User: The target is a DUF2693 domain-containing protein from Bacteroidales: MKKQVTVTKENREFLEKAFKVSSVMIWKALTFESDTDLARRIRKLAVERGGIEMCFCPVLETMHDSDGYMRQYLPNGVMLEFNKNDGNGSVFFKGKEVRHYDQVMVSEIKFIQGWAMTLK

The starting antibody Fv is: VH: EVQLVESGGGLVQPGRSLRLSCTASGFTLSKYQMSWVRQAPGKGLEWVAEITRSKRNAHTEYAESVKGRFTISRDDSKSIVYLQMNSLRTEDTALYYCTRATISRVRDDGPPGFSMDVWGKGTTVTVSS VL: DIQMTQSPSSVSASVGDRVTITCRASQSIYYYLNWYQQKPGKAPKLLIYAADNLASGVPSRFSGSGSGTDFTLTISSLQPEDFASYFCQQDLDLSGTFGGGTKVEME

Where do they meet?

Reply: The site centres on the target strand from Lys96 to Tyr101 and the helix bearing Glu108, Phe111 and Trp115. CDR-H2 follows the strand, CDR-H3 and CDR-L3 reach both strand and helix, and CDR-L1 lies near the target's N-terminus. All structures and binding effects here come from computation, not experiment. Numbering is sequential along each chain; antibody residues carry VH or VL, and the rest are the target's.

User: What does VH I103P + VL S28M do?

Reply: This variant is a poorer predicted binder than the start, our first baseline. There, VH Ile103 rests against Tyr101 and VL Ser28 hydrogen-bonds to the Gly50 backbone. Proline may distort CDR-H3 and methionine lacks the hydroxyl, but the variant cannot be placed reliably, so neither explanation is established.

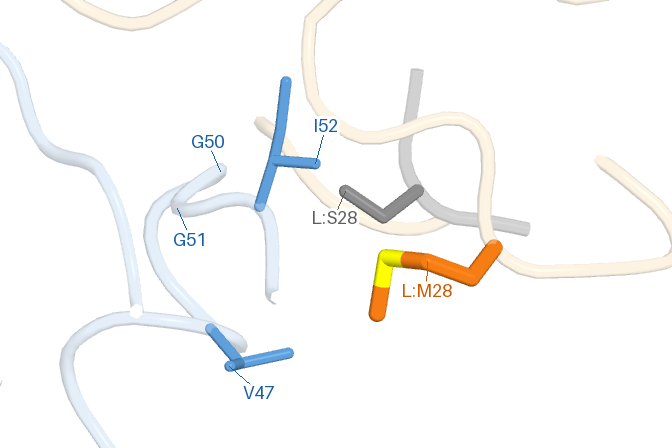
VL S28M is shown near Gly50 and Ile52, with the old side chain gray, the new one orange and target residues blue. Only one of the repeated predictions is pictured each time, with dashes for its possible hydrogen bonds; the description keeps to bonds found in a majority of the models.

User: And VL L94W?

Reply: Predicted affinity decreases. VL Leu94 in CDR-L3 nestles against Val98 and Trp115. Tryptophan may be too bulky for that hydrophobic spot, although its position is too uncertain to tell.

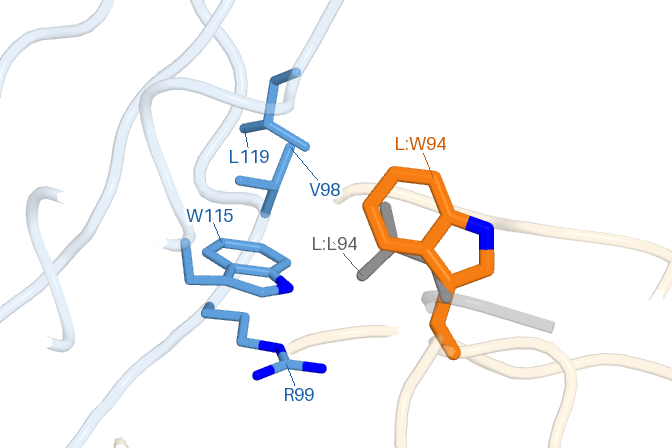
VL L94W is shown with Val98, Arg99, Trp115 and Leu119.

User: What about VL Y30E?

Reply: It is predicted to diminish binding. VL Tyr30 in CDR-L1 lies across Thr6, Val7, Thr8 and Ile52, hydrogen-bonding to the Val7 and Thr8 backbone. No dependable arrangement emerges with glutamate, which presumably cannot replace the ring's broad surface.

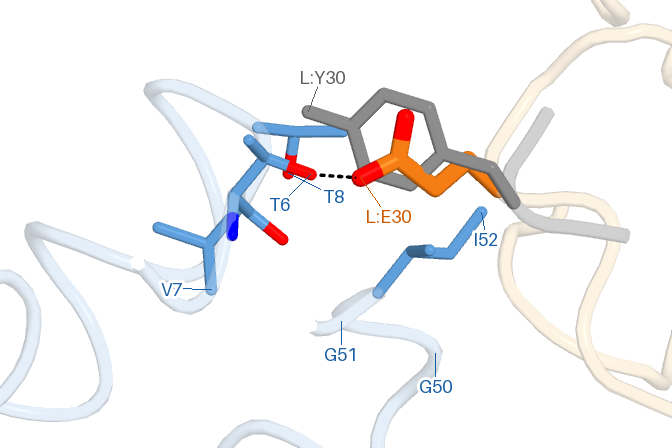
VL Y30E appears beside Thr6, Val7, Thr8 and Ile52.

User: How does VH P112I fare?

Reply: It is a far better predicted binder and becomes the baseline. In CDR-H3, VH Pro112 touches Tyr101 and Glu108; isoleucine keeps Tyr101 and reaches the target's own Ile112. A branched hydrocarbon probably fills the space between strand and helix better, and removing proline may let the loop settle differently. Nearby, VH Asp109 gains a salt bridge to Arg12 and escapes the like charge of Glu10.

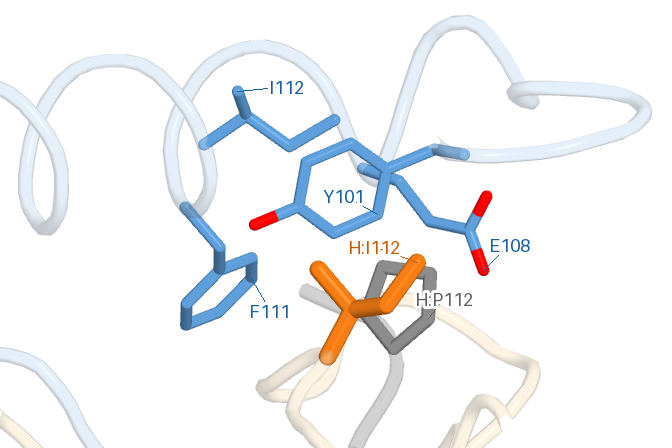
VH P112I is shown among the target's Tyr101, Glu108, Phe111 and Ile112.

User: What comes of VH D109E + VL Y31L?

Reply: Predicted affinity is about the same, so the baseline stays. VH Asp109 pairs with Arg12 and Lys110; the longer glutamate keeps only the Lys110 bridge but leans on Lys9 and Phe111. VL Leu31 touches Gly50 in place of the tyrosine's Val7 and Thr8. Gains and losses may cancel.

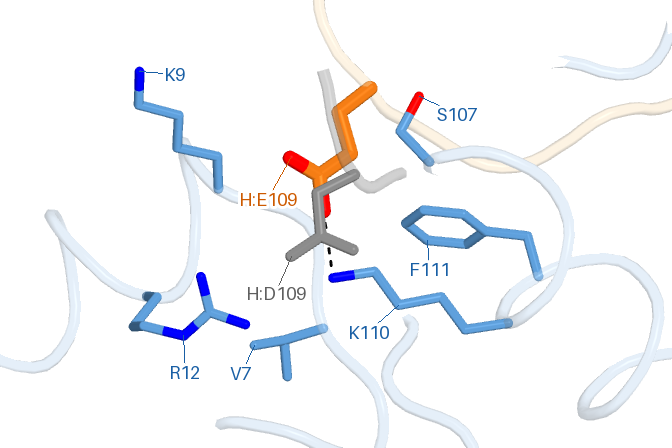
VH D109E is drawn with Lys9, Arg12, Lys110 and Phe111.

User: And VH I103T + VH P111R?

Reply: Predicted affinity increases, and both substitutions enter the baseline. VH Thr103 retains the isoleucine's contact with Tyr101 but not Asp102. VH Arg111 keeps the proline's contact with Phe111 and extends to Ile52, suggesting a use for its long side chain. Elsewhere, VH Arg53 gains a salt bridge to Asp102 while VH Asp108 loses one to Lys9. Neither substitution can be credited alone.

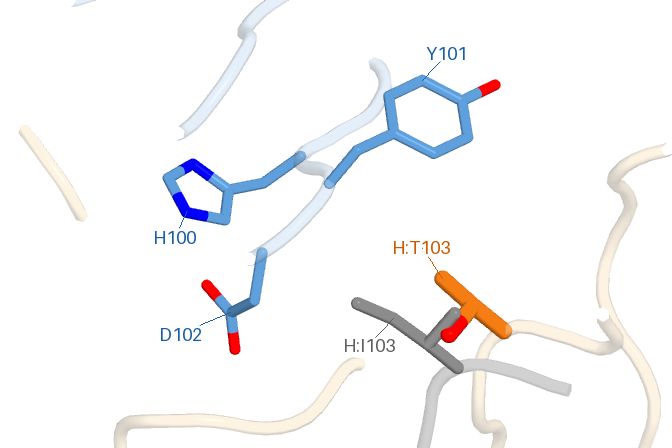
VH I103T is shown beside His100, Tyr101 and Asp102.

User: What happens with VL Y30F + VL G96W?

Reply: The pair is predicted to boost binding and is carried forward. By now VL Tyr30 sits against Lys3, Glu53, Met54, Cys55 and Thr118. Phenylalanine, lacking the hydroxyl, meets a less polar set: Met1, Met54 and Cys55. In CDR-L3, VL Gly96 has no lasting contact and tryptophan only grazes Arg99, so target contacts say little about its contribution.

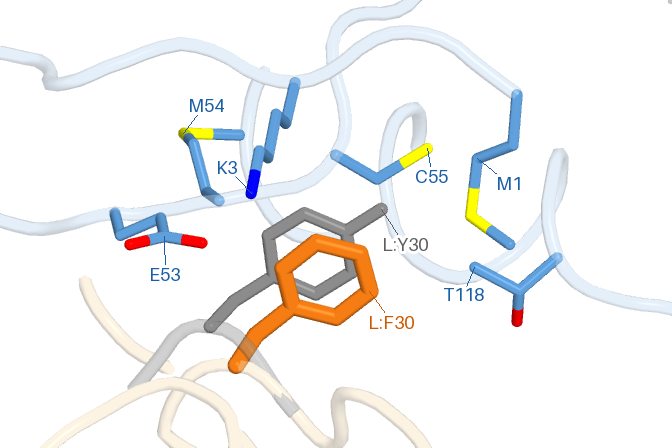
VL Y30F appears with Met1, Lys3, Glu53, Met54 and Cys55.

User: How about VH H59W + VL Y31E?

Reply: The predicted effect is neutral, and neither is kept. VH His59 in CDR-H2 covers Lys96 and Val98, and tryptophan adds Phe93 and Lys94. VL Glu31 trades the tyrosine's Phe111 contact for Ile52 and a hydrogen bond to the Glu53 backbone. Touching more residues brings no evident advantage here.

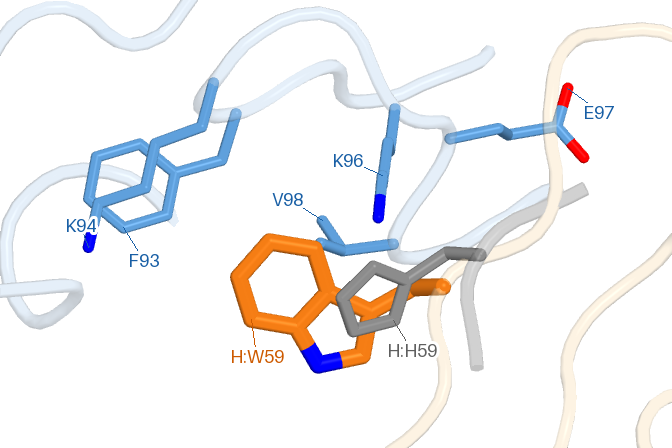
VH H59W is shown with Phe93, Lys94, Lys96 and Val98.

User: What does VH R105Y + VH R107F do?

Reply: It is inferior to the baseline by the score. VH Arg105 in CDR-H3 forms a salt bridge with Glu108 and hydrogen-bonds to the backbone of Asp102 and Gln103. Tyrosine keeps the Asp102 bond and touches Glu108, but cannot pair with its charge. VH Arg107 merely brushes Met105 and Glu108, and phenylalanine finds no regular partner. Lost charge pairing is a plausible cause, especially as VH Glu50 also parts from Arg99.

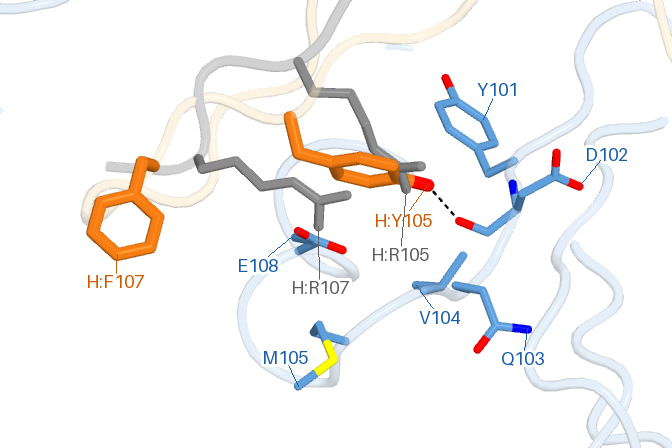
VH R105Y + VH R107F is drawn near Asp102, Gln103, Met105 and Glu108.

User: And VH Q33M?

Reply: Predicted affinity hardly moves, leaving the baseline in place. VH Gln33 in CDR-H1 hydrogen-bonds to Arg99, whereas methionine simply lies against it. That bond seems replaceable by packing.

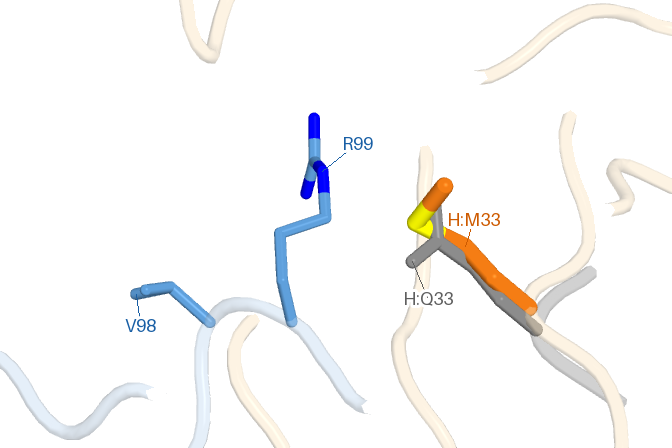
VH Q33M is shown next to Val98 and Arg99.

User: What about VH N57G + VH F114M?

Reply: The variant is level by the score and is not adopted. VH Asn57 bonds to the Gly95 backbone and touches Lys96; glycine instead makes a main-chain hydrogen bond with Glu97. VH Phe114 spans Arg99 and Tyr101, while methionine reaches only Arg99. The new backbone pairing may offset the losses, which include the bonds from VH Gln33 and VH Glu50 to Arg99.

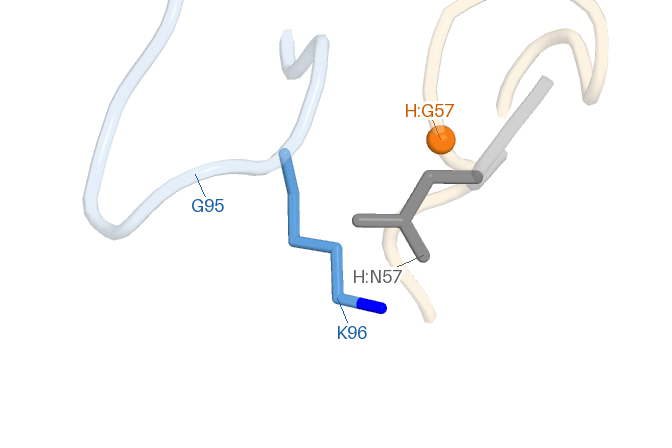
VH N57G appears beside Gly95 and Lys96.

User: How does VH D109G + VH G110Q compare?

Reply: It is a poorer predicted binder than the baseline. VH Asp109 contacts Ile52, whereas glycine bonds through its backbone to Ser107. VH Gly110 skims Ser107, Glu108 and Phe111, and glutamine settles against Phe111. Moving the glycine may reshape CDR-H3 unfavorably, consistent with VH Ile112 losing Glu108.

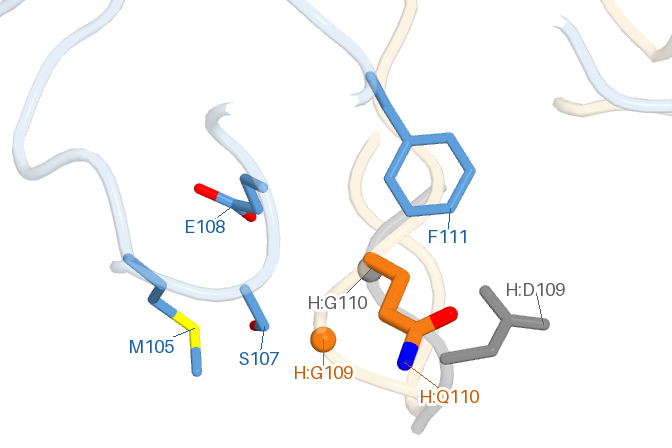
VH D109G + VH G110Q is shown near Ser107, Glu108 and Phe111, with the old binder laid onto the new pose.

User: And VH R111M + VH I112R?

Reply: The predicted effect is negative. VH Met111 keeps Ile52 and Phe111 and adds Met54. VH Arg112 keeps Tyr101 and Glu108, adding a Glu108 salt bridge and bonds to the Asp102 and Gln103 backbone. These richer contacts do not explain the result. Perhaps burying another positive charge among the partners of VH Arg105 is costly; the bonds from VH Gln33 and VH Glu50 to Arg99 also disappear.

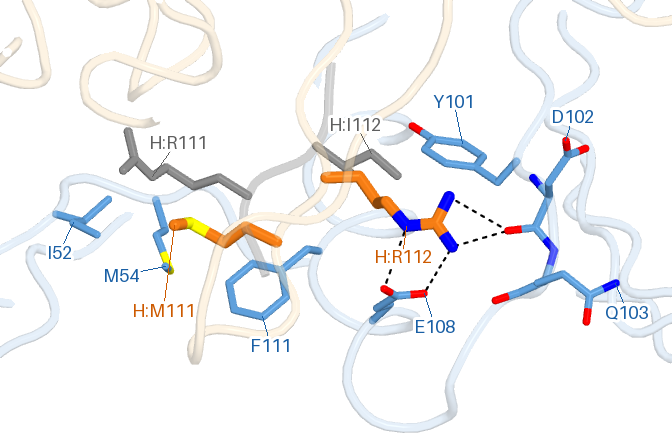
VH R111M + VH I112R is drawn with Ile52, Met54, Tyr101, Glu108 and Phe111.

User: What of VH R111Y + VH I112L?

Reply: Predicted affinity decreases sharply. VH Arg111 spans Ile52 and Phe111, but tyrosine makes no consistent target contact. VH Leu112 retains Tyr101 and Glu108 and adds the target's Ile112. VL Tyr31 also loses Phe111, so uncovering that ring may be the cost, though leucine's different branching could contribute.

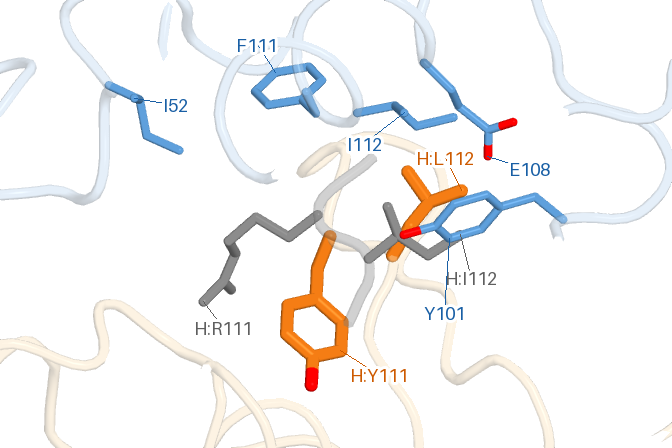
VH R111Y + VH I112L appears among the target's Ile52, Tyr101, Glu108, Phe111 and Ile112.

User: What does VH R53H + VH G110L give?

Reply: It is predicted to diminish binding. VH His53 stays against His100 but lacks the arginine's salt bridge to Asp102. VH Leu110 presses on Ser107 and Phe111, which glycine only skims, while VH Arg111 and VL Tyr31 lose Phe111. Crowding at the helix is plausible, since other variants shed the Asp102 bridge without penalty. In those, however, VH Arg53 switches to Glu97, so losing the arginine may matter too.

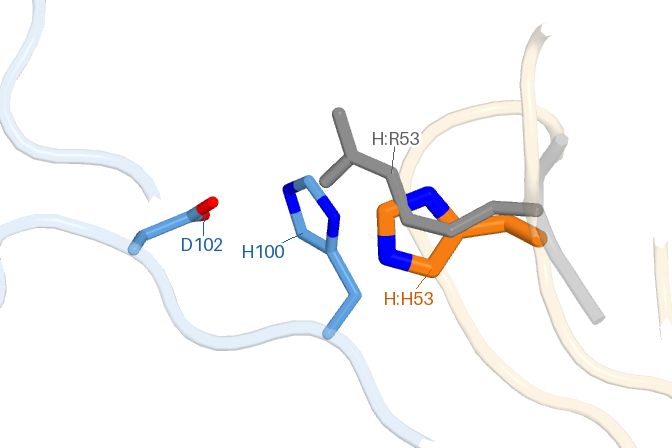
VH R53H is shown with His100 and Asp102.

User: And VH S54R?

Reply: Predicted binding is essentially unchanged, and the baseline stands. Neither serine nor arginine engages the target steadily from this CDR-H2 position, so the added charge apparently goes unused.

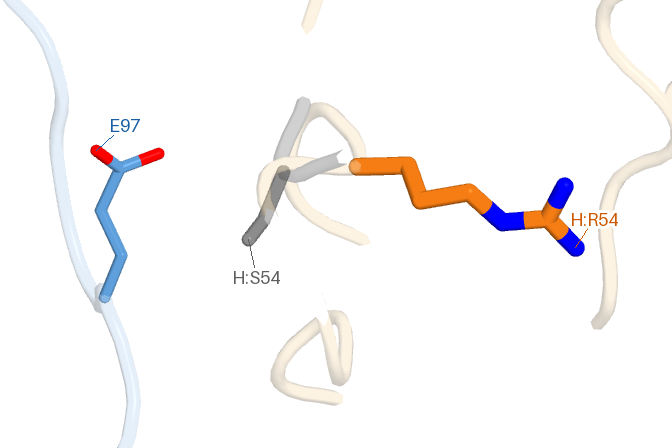
VH S54R is drawn near Glu97.

User: How about VH T102S + VL F30Y?

Reply: It is a comparable predicted binder and is not retained. Neither VH Thr102 nor its serine replacement holds a target contact. VL Tyr30 keeps Met54 and Cys55, exchanging Met1 for Lys3 and Glu53. Either ring seems acceptable, which hints that VL G96W matters in the earlier pair, though no variant isolates it.

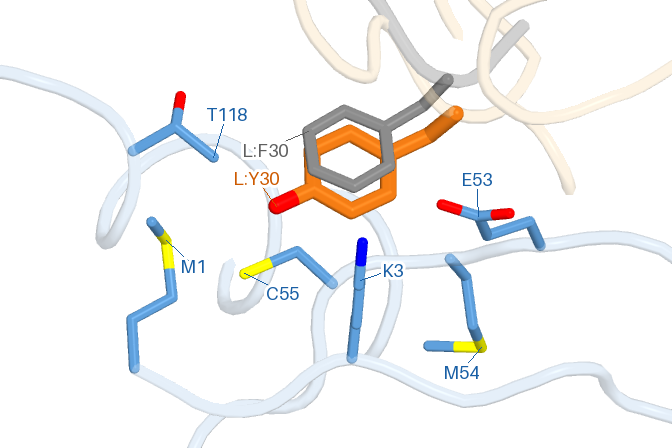
VL F30Y appears with Met1, Lys3, Glu53, Met54 and Cys55.

User: Which design ranks highest overall?

Reply: The baseline carrying VH I103T + VH P111R + VH P112I + VL Y30F + VL G96W is a far better predicted binder than the start, with a confidently modelled interface. Its sequence is: VH: EVQLVESGGGLVQPGRSLRLSCTASGFTLSKYQMSWVRQAPGKGLEWVAEITRSKRNAHTEYAESVKGRFTISRDDSKSIVYLQMNSLRTEDTALYYCTRATTSRVRDDGRIGFSMDVWGKGTTVTVSS VL: DIQMTQSPSSVSASVGDRVTITCRASQSIFYYLNWYQQKPGKAPKLLIYAADNLASGVPSRFSGSGSGTDFTLTISSLQPEDFASYFCQQDLDLSWTFGGGTKVEME

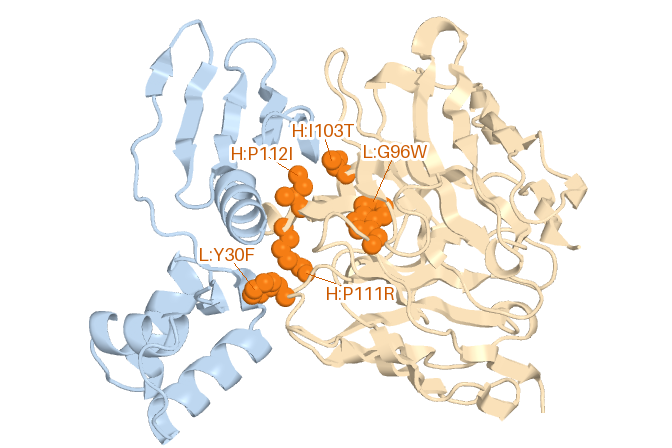
The whole final complex is shown with the target pale blue, the binder pale orange and side chains that differ from the start as orange spheres.

User: What does this target want from a binder?

Reply: The predictions favor a CDR-H3 fitted closely between strand and helix. The clearest evidence is for isoleucine at VH 112, against Tyr101. Paired substitutions also support arginine at VH 111 across Ile52 and Phe111, arginine at VH 105 facing Glu108, and glycine at VH 110 beside the helix. CDR-H2 lines the strand, with VH Arg53 near acidic partners, while the light chain does well with an aromatic ring at VL 30 by Met54 and Cys55 and leucine at VL 94 by Val98 and Trp115. VH 33, 54, 57 and 59 and VL 31 appear more tolerant.

The predictions disfavor glutamate at VL 30 and tryptophan at VL 94 and, less separably, larger residues at VH 110, tyrosine at VH 105 or 111, and arginine at VH 112. Fit at these positions appears to count for more than extra contacts.